User: The target is ferredoxin from Eubacteriales: MKTLAELAEIREKNKNKIALRHGLNNIRIVVGMGTCGIAAGARDVLGTFVDEINGTDLIETVTVTQSGCMGDCENEPVVQIIMPEKETVTYVHMNADKAKEVVSQHIKGGCPVAEYMKK

The starting nanobody is: QVQLQESGGGLVQAGGSLRLSCAASGNIFEILIMGWYRQAPGKERELVAGITLRGRTYYADSVKGRFTISRDNAKNTVYLQMNSLKPEDTAVYYCAVDFRVRGYSGEEYEYWGQGTQVTVSS

Co-folded model of the target and the binder:
């Protein structure tokens, strides 16, 4: 059965089309959505990643996922970037603007944003 | 478990309007995308419209300009305002929601409603 993401993936057509794509060898963005994270703004972080990915060609290679509590309220919002054959990168104290920077610099550019990384 | 309750379908004359609603309940996860598919007899299911958590919208070319999708995040409800309806819009319309939760099987990220019939007479 085809998914919303698979059915909406029409690259040569309207660029306003939006879908989450599940695929093999994907980069994954995981946003922690525990109670503390939501209170610290994780919903805005999650929504920002969704919009940044679904509005671009990245929909084919990047999946935005939410998780439950990551158990680290002091560092929330917490985001993990999982790329094939690379170490998982954990970002802390995230917000919408930092999420856009992570998409631009890390996801598109291949260069983790060291300033936001968990120590 | 997510439960989806669709409403608003029915029979309408060409040129008329309908408003579909779909309320999601039972799950506390954020719904990343809400949307509508349709399936006419003998045809494959197609995406009609989608809307992201922050309100970015998508429309199939065949409905662009006639249909408007919106969502109310406080109620976890998605709406499809269908104007200037044509007989070719006749289909079962399915509400769908997409959320991804780490720890679930990776093959089933979407949940679907039971469908509501829209019939447009000429």
């Amino acid at each position: 059965m085809k998914t919303l993401a698979e059915l909406a993936e029409i690259r040569e057509k309207n660029k306003n089309k939006i879908a989450l794509r599940h695929g093999l060898n994907n980069i994954r963005i995981v946003v922690g959505m525990g109670t503390c994270g939501i209170a610290a703004g994780a919903r805005d972080v999650l929504g920002t990643f969704v919009d940044e990915i679904n509005g671009t060609d990245l929909i084919e290679t990047v999946t935005v996922t939410q998780s439950g509590c990551m158990g680290d309220c002091e560092n929330e919002p917490v985001v993990q970037i999982i790329m094939p054959e690379k170490e998982t990168v954990t970002y802390v104290h995230m917000n919408a603007d930092k999420a856009k920077e992570v998409v631009s610099q890390h996801i598109k550019g291949g260069c983790p944003v060291a300033e936001y990384m968990k120590k | 478990q997510v439960q989806l309750q669709e409403s608003g379908g029915g029979l309408v004359q060409a040129g008329g309007s309908l408003r579909l609603s779909c309320a999601a309940s039972g799950n506390i996860f954020e719904i990343l995308i809400m949307g509508w598919y349709r399936q006419a007899p003998g045809k494959e299911r197609e995406l009609v419209a989608g809307i992201t958590l922050r309100g970015r919208t998508y429309y199939a070319d065949s409905v662009k300009g006639r249909f408007t999708i919106s969502r109310d995040n406080a109620k976890n409800t998605v709406y499809l305002q269908m104007n200037s309806l044509k007989p070719e819009d006749t289909a079962v319309y399915y509400c769908a929601v997409d959320f991804r939760v780490r720890g679930y099987s990776g093959e089933e990220y979407e949940y679907w409603g039971q469908g509501t019939q829209v019939t447009v007479s000429s």

Reply: All structures and effects described here are computed predictions, and real binding may differ.

User: Numbering sequentially along each chain, what happens with the binder mutations Y to W at position 58 and Y to G at position 109?

Reply: They are predicted to be tolerated, with no gain, so the starting design remains the baseline. The binder shifts, but neither position 58 in CDR2 nor 109 in CDR3 consistently touches the target before or after.

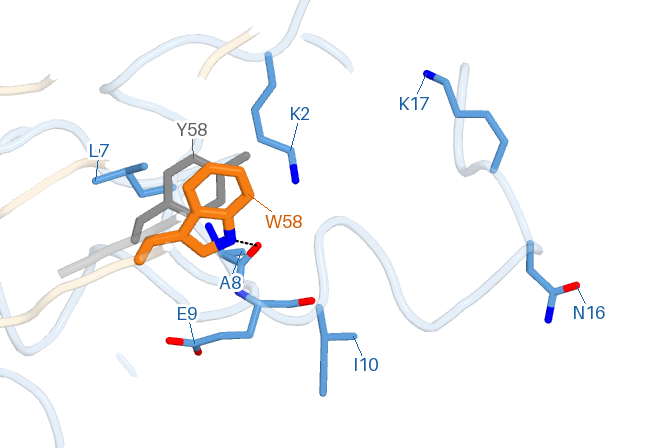
Y to W at position 58, with the old side chain gray, the new one orange and target residues, including A8 and E9, blue. These views use one predicted model apiece and draw its polar contacts as dashes; the text counts only contacts that most of the models share.

User: What about I to F at position 33 with D to E at position 98?

Reply: This mutant is predicted to be damaging and is dropped. I33 in CDR1 only grazes target N54, as D98 in CDR3 does target L4. Such faint contacts do not explain why the mutant cannot be placed reliably.

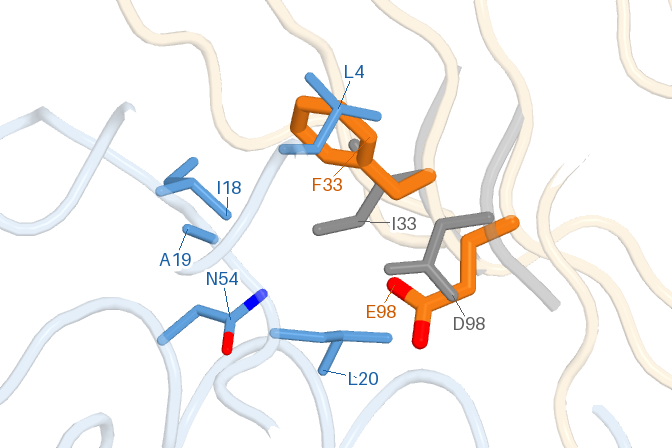
I to F at position 33 and D to E at position 98, overlaid on the baseline pose near target L4 and N54.

User: And F to Y at position 29 with E to S at position 30?

Reply: The pair is predicted to be damaging, so the baseline stays. In CDR1, F29 rests against target Q66, while E30 lies against target M33 and L46 and forms a salt bridge with R43. The mutant's placement is uncertain. Serine may be too short to cover that patch, though neither mutation is isolated.

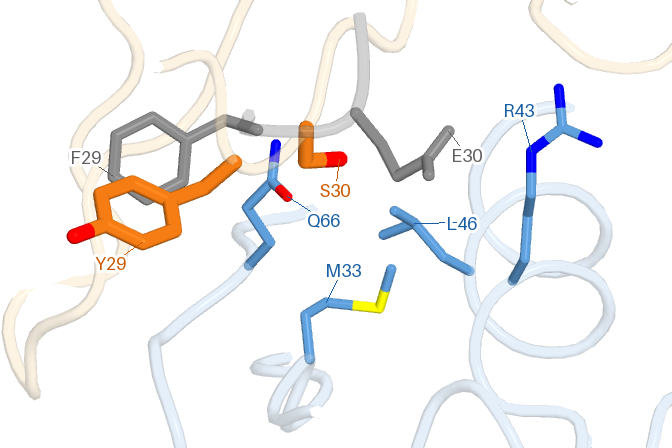
F to Y at position 29 and E to S at position 30, overlaid on the baseline pose near target R43 and Q66.

User: How does T to E at position 52 fare with L to A at position 53?

Reply: The prediction is strongly damaging, and neither is kept. In CDR2, T52 touches target V50 and hydrogen-bonds to D51, while L53 brushes target R43, L46 and G47. No dependable arrangement emerges afterward. Glutamate could repel D51 and alanine offers less nonpolar surface, so either may contribute.

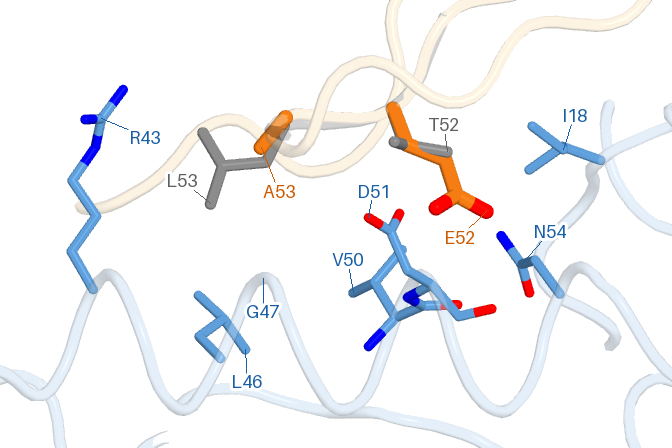
T to E at position 52 and L to A at position 53, overlaid on the baseline pose near target L46 and D51.

User: What does E to F at position 30 do?

Reply: It is predicted to be advantageous and becomes the baseline. F30 gives up the salt bridge but keeps contact with target M33, R43 and L46, adds I38, and retains its backbone hydrogen bond to Q66. This largely nonpolar patch seems to suit a ring better than a charge. The binder also shifts, separating its framework Y37 from target L4 and its E110 from target T3.

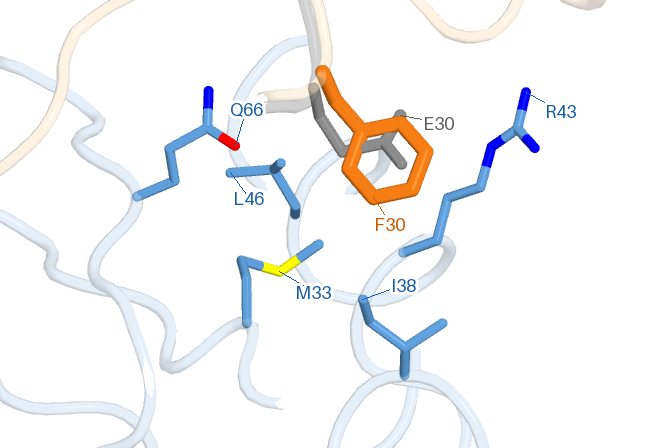
E to F at position 30, with target M33, I38, R43, L46 and Q66.

User: What about L to S at position 53?

Reply: This is predicted to be severely damaging and is discarded. In the current baseline, L53 leans against target R43 and L46; with serine, the binder has no clear placement. A small polar group probably cannot replace leucine's hydrophobic contact with that helix.

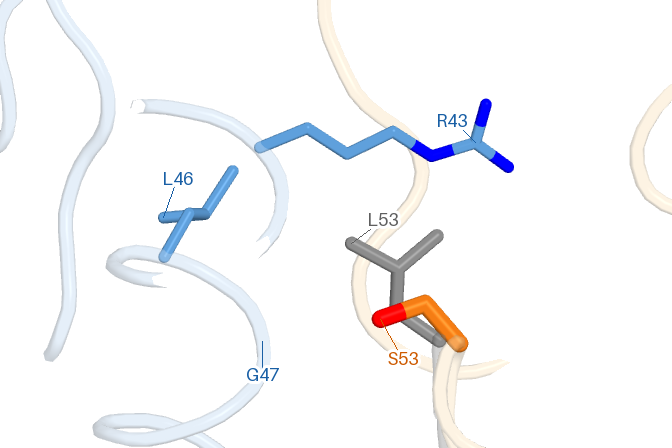
L to S at position 53, overlaid on the baseline pose near target R43, L46 and G47.

User: And L to F at position 32?

Reply: A strongly damaging effect is predicted, so leucine stays. L32 in CDR1 nestles against target L46 and V50, whereas the mutant's pose is unresolved. Phenylalanine is also hydrophobic, which suggests that size or shape matters here.

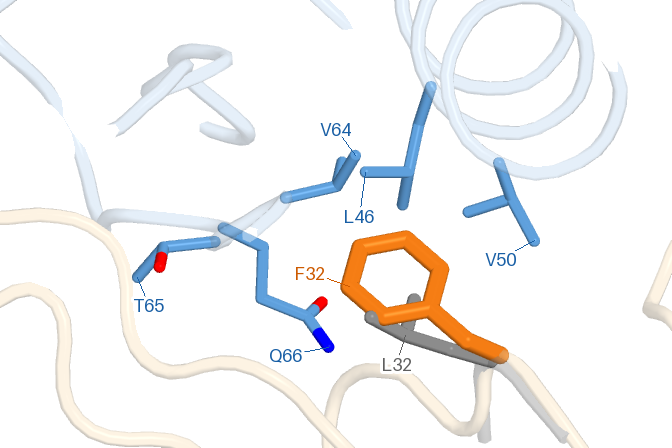
L to F at position 32, overlaid on the baseline pose near target L46 and V50.

User: How about I to A at position 33?

Reply: It is predicted to be highly damaging and is not kept. In this baseline, I33 meets target I18, A19 and L20. The mutant cannot be positioned with confidence, perhaps because alanine loses those contacts or gives CDR1 less support.

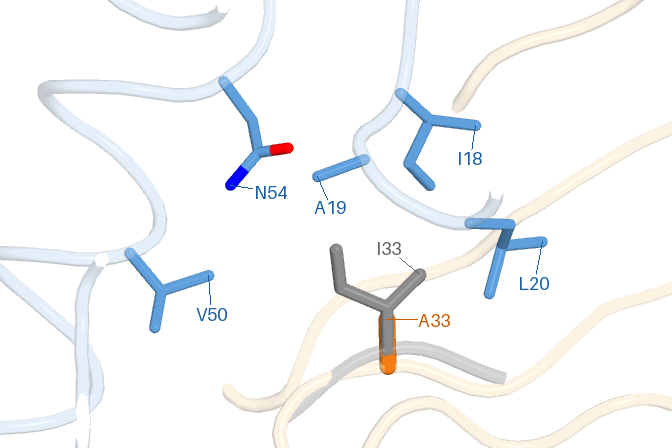
I to A at position 33, overlaid on the baseline pose near target I18, A19 and L20.

User: What follows from L to I at position 32 with L to P at position 53?

Reply: Together they are predicted to be severely damaging, and both leucines stay. The leucines cover target R43, L46 and V50, and no reliable complex emerges without them. Isoleucine branches closer to the backbone and proline constrains the loop, so either could spoil the fit.

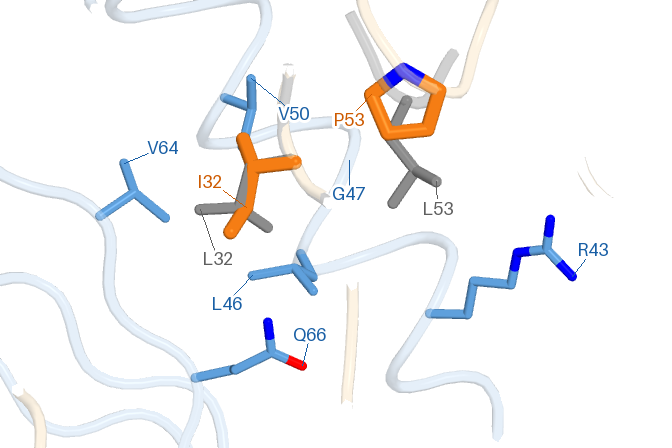
L to I at position 32 and L to P at position 53, overlaid on the baseline pose near target R43, L46 and V50.

User: And R to L at position 54?

Reply: This mutation is predicted to be strongly advantageous and joins the baseline. R54 in CDR2 forms a salt bridge with target D44, hydrogen-bonds to T48 and touches G47. Leucine keeps only the G47 contact, and the pose shifts so that binder L53 also reaches G47. Glycine leaves the helix surface exposed, and covering it with nonpolar side chains may be worth more than polar bonds that compete with water.

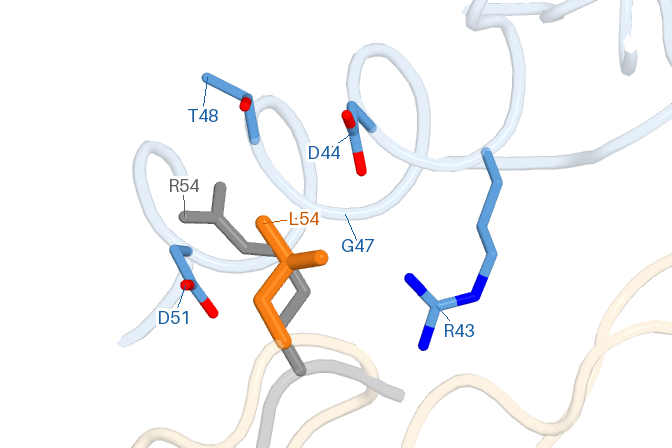
R to L at position 54, with target D44, G47 and T48.

User: What about L to R at position 32 with I to F at position 33?

Reply: The mutant is predicted to be highly damaging and is set aside. L32 sits against target L46 and V50, while I33 now only skims V50. The new pose is uncertain. Burying a charge there is plausibly costly, but the added ring may also contribute.

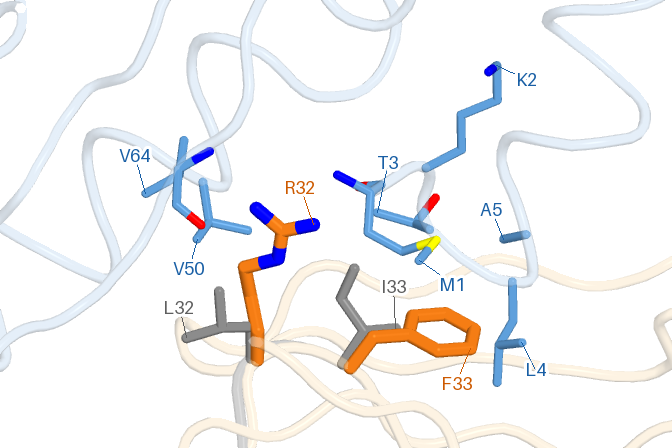
L to R at position 32 and I to F at position 33, overlaid on the baseline pose near target L4, V50 and V64.

User: How does D to S at position 98 fare with R to T at position 102?

Reply: This CDR3 pair is predicted to be advantageous, and both enter the baseline. Position 98 has no lasting target contact either way. R102 touches target V30 and S67 and hydrogen-bonds to Q66 and Q80; T102 instead touches and hydrogen-bonds to target T63.

As the pose shifts, binder V101 gains target N54, binder G103 forms a backbone hydrogen bond with target I59, and binder Y104 reaches target I18, although binder F30 loses target L46. The benefit may come from reseating the loop, but neither mutation can be credited alone.

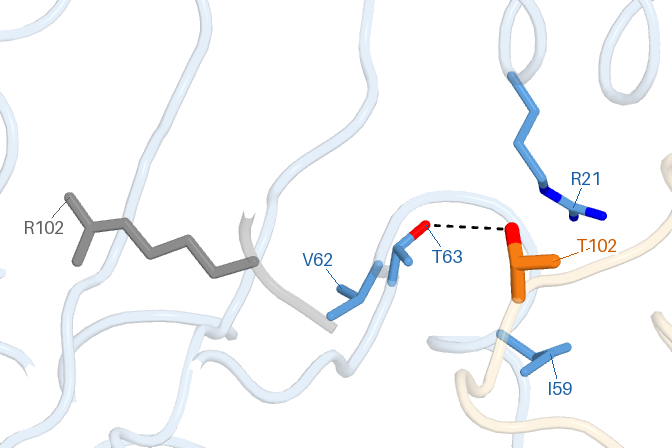
R to T at position 102, with the old binder overlaid on the new pose near target I59, V62 and T63.

User: What does F to Y at position 29 do alone?

Reply: It is predicted to be tolerated, leaving the baseline unchanged. F29 lies along target Q66, S67 and G68, and tyrosine keeps the first two. This hints that serine at position 30 is the problem in the earlier pair, although the baseline differs.

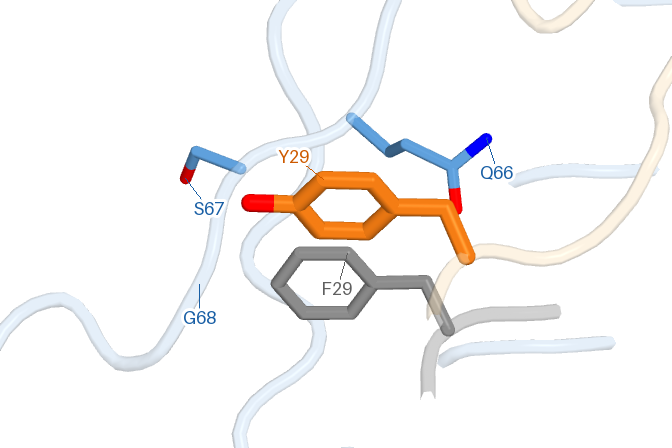
F to Y at position 29, with target Q66, S67 and G68.

User: And R to K at position 56 with E to D at position 110?

Reply: The predicted effect is neutral, so neither is adopted. In CDR2, lysine still touches target D51 but lacks arginine's hydrogen bond to its backbone, suggesting that bond is dispensable. Position 110 in CDR3 has no consistent contact with either residue, and binder L32 loses target V64.

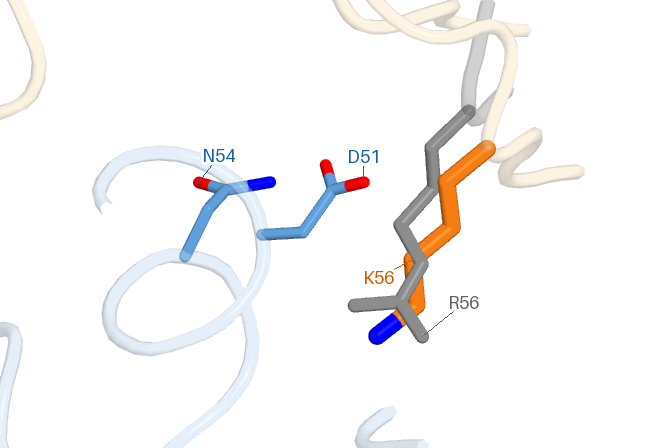
R to K at position 56, with target D51 and N54.

User: What about T to G at position 52?

Reply: Glycine is predicted to be damaging, so threonine stays. T52 rests on target V50 and hydrogen-bonds to D51, whereas glycine hardly reaches either. The binder shifts, its V101 gaining target I59 and its Y104 losing target I18. Threonine's methyl and hydroxyl seem well matched to adjacent nonpolar and acidic residues.

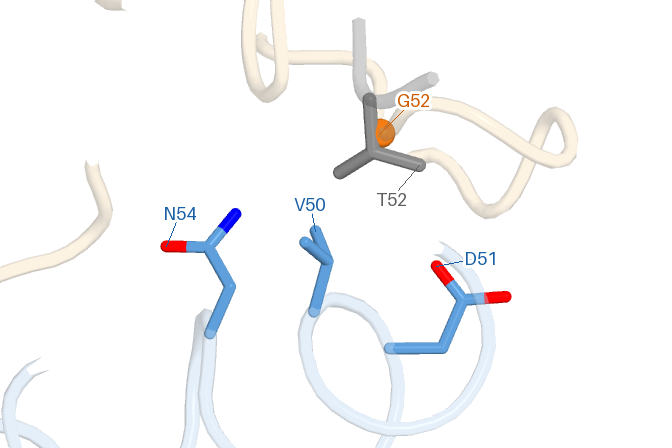
T to G at position 52, with target V50, D51 and N54.

User: And F to W at position 29?

Reply: Tryptophan is predicted to be tolerated, without displacing the baseline. It covers target Q66, S67 and G68 as phenylalanine does, while binder L32 loses target V64. The site appears to accept different aromatic rings.

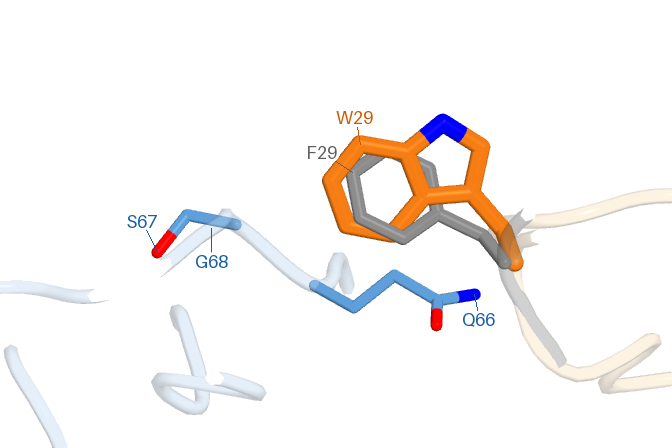
F to W at position 29, with target Q66, S67 and G68.

User: Which design comes out best, and what does this target want?

Reply: The best combines E to F at position 30, R to L at position 54, D to S at position 98 and R to T at position 102. Together they are predicted to be strongly advantageous over the start, with a confidently modelled interface.

Its sequence is: QVQLQESGGGLVQAGGSLRLSCAASGNIFFILIMGWYRQAPGKERELVAGITLLGRTYYADSVKGRFTISRDNAKNTVYLQMNSLKPEDTAVYYCAVSFRVTGYSGEEYEYWGQGTQVTVSS

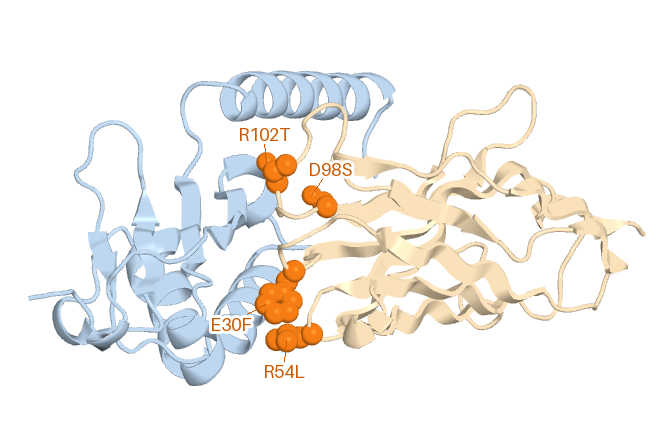
The final complex, with the target pale blue, the binder pale orange and side chains that differ from the start as orange spheres.

The predictions favor nonpolar coverage of the target's helical face: binder F30 against M33, I38 and R43, and binder leucines 32, 53 and 54 across R43, L46, G47 and V50. They also favor binder T52 bonding to target D51 and an aromatic ring at position 29 beside target Q66. CDR3 follows the target's strand, with binder F99 and V101 making backbone hydrogen bonds to Q66 and V64, and the small, polar T102 bonding to target T63. They argue against shrinking binder positions 33, 52 or 53, or placing a bulky ring at 32, and, less certainly, against charges at 32 or 52.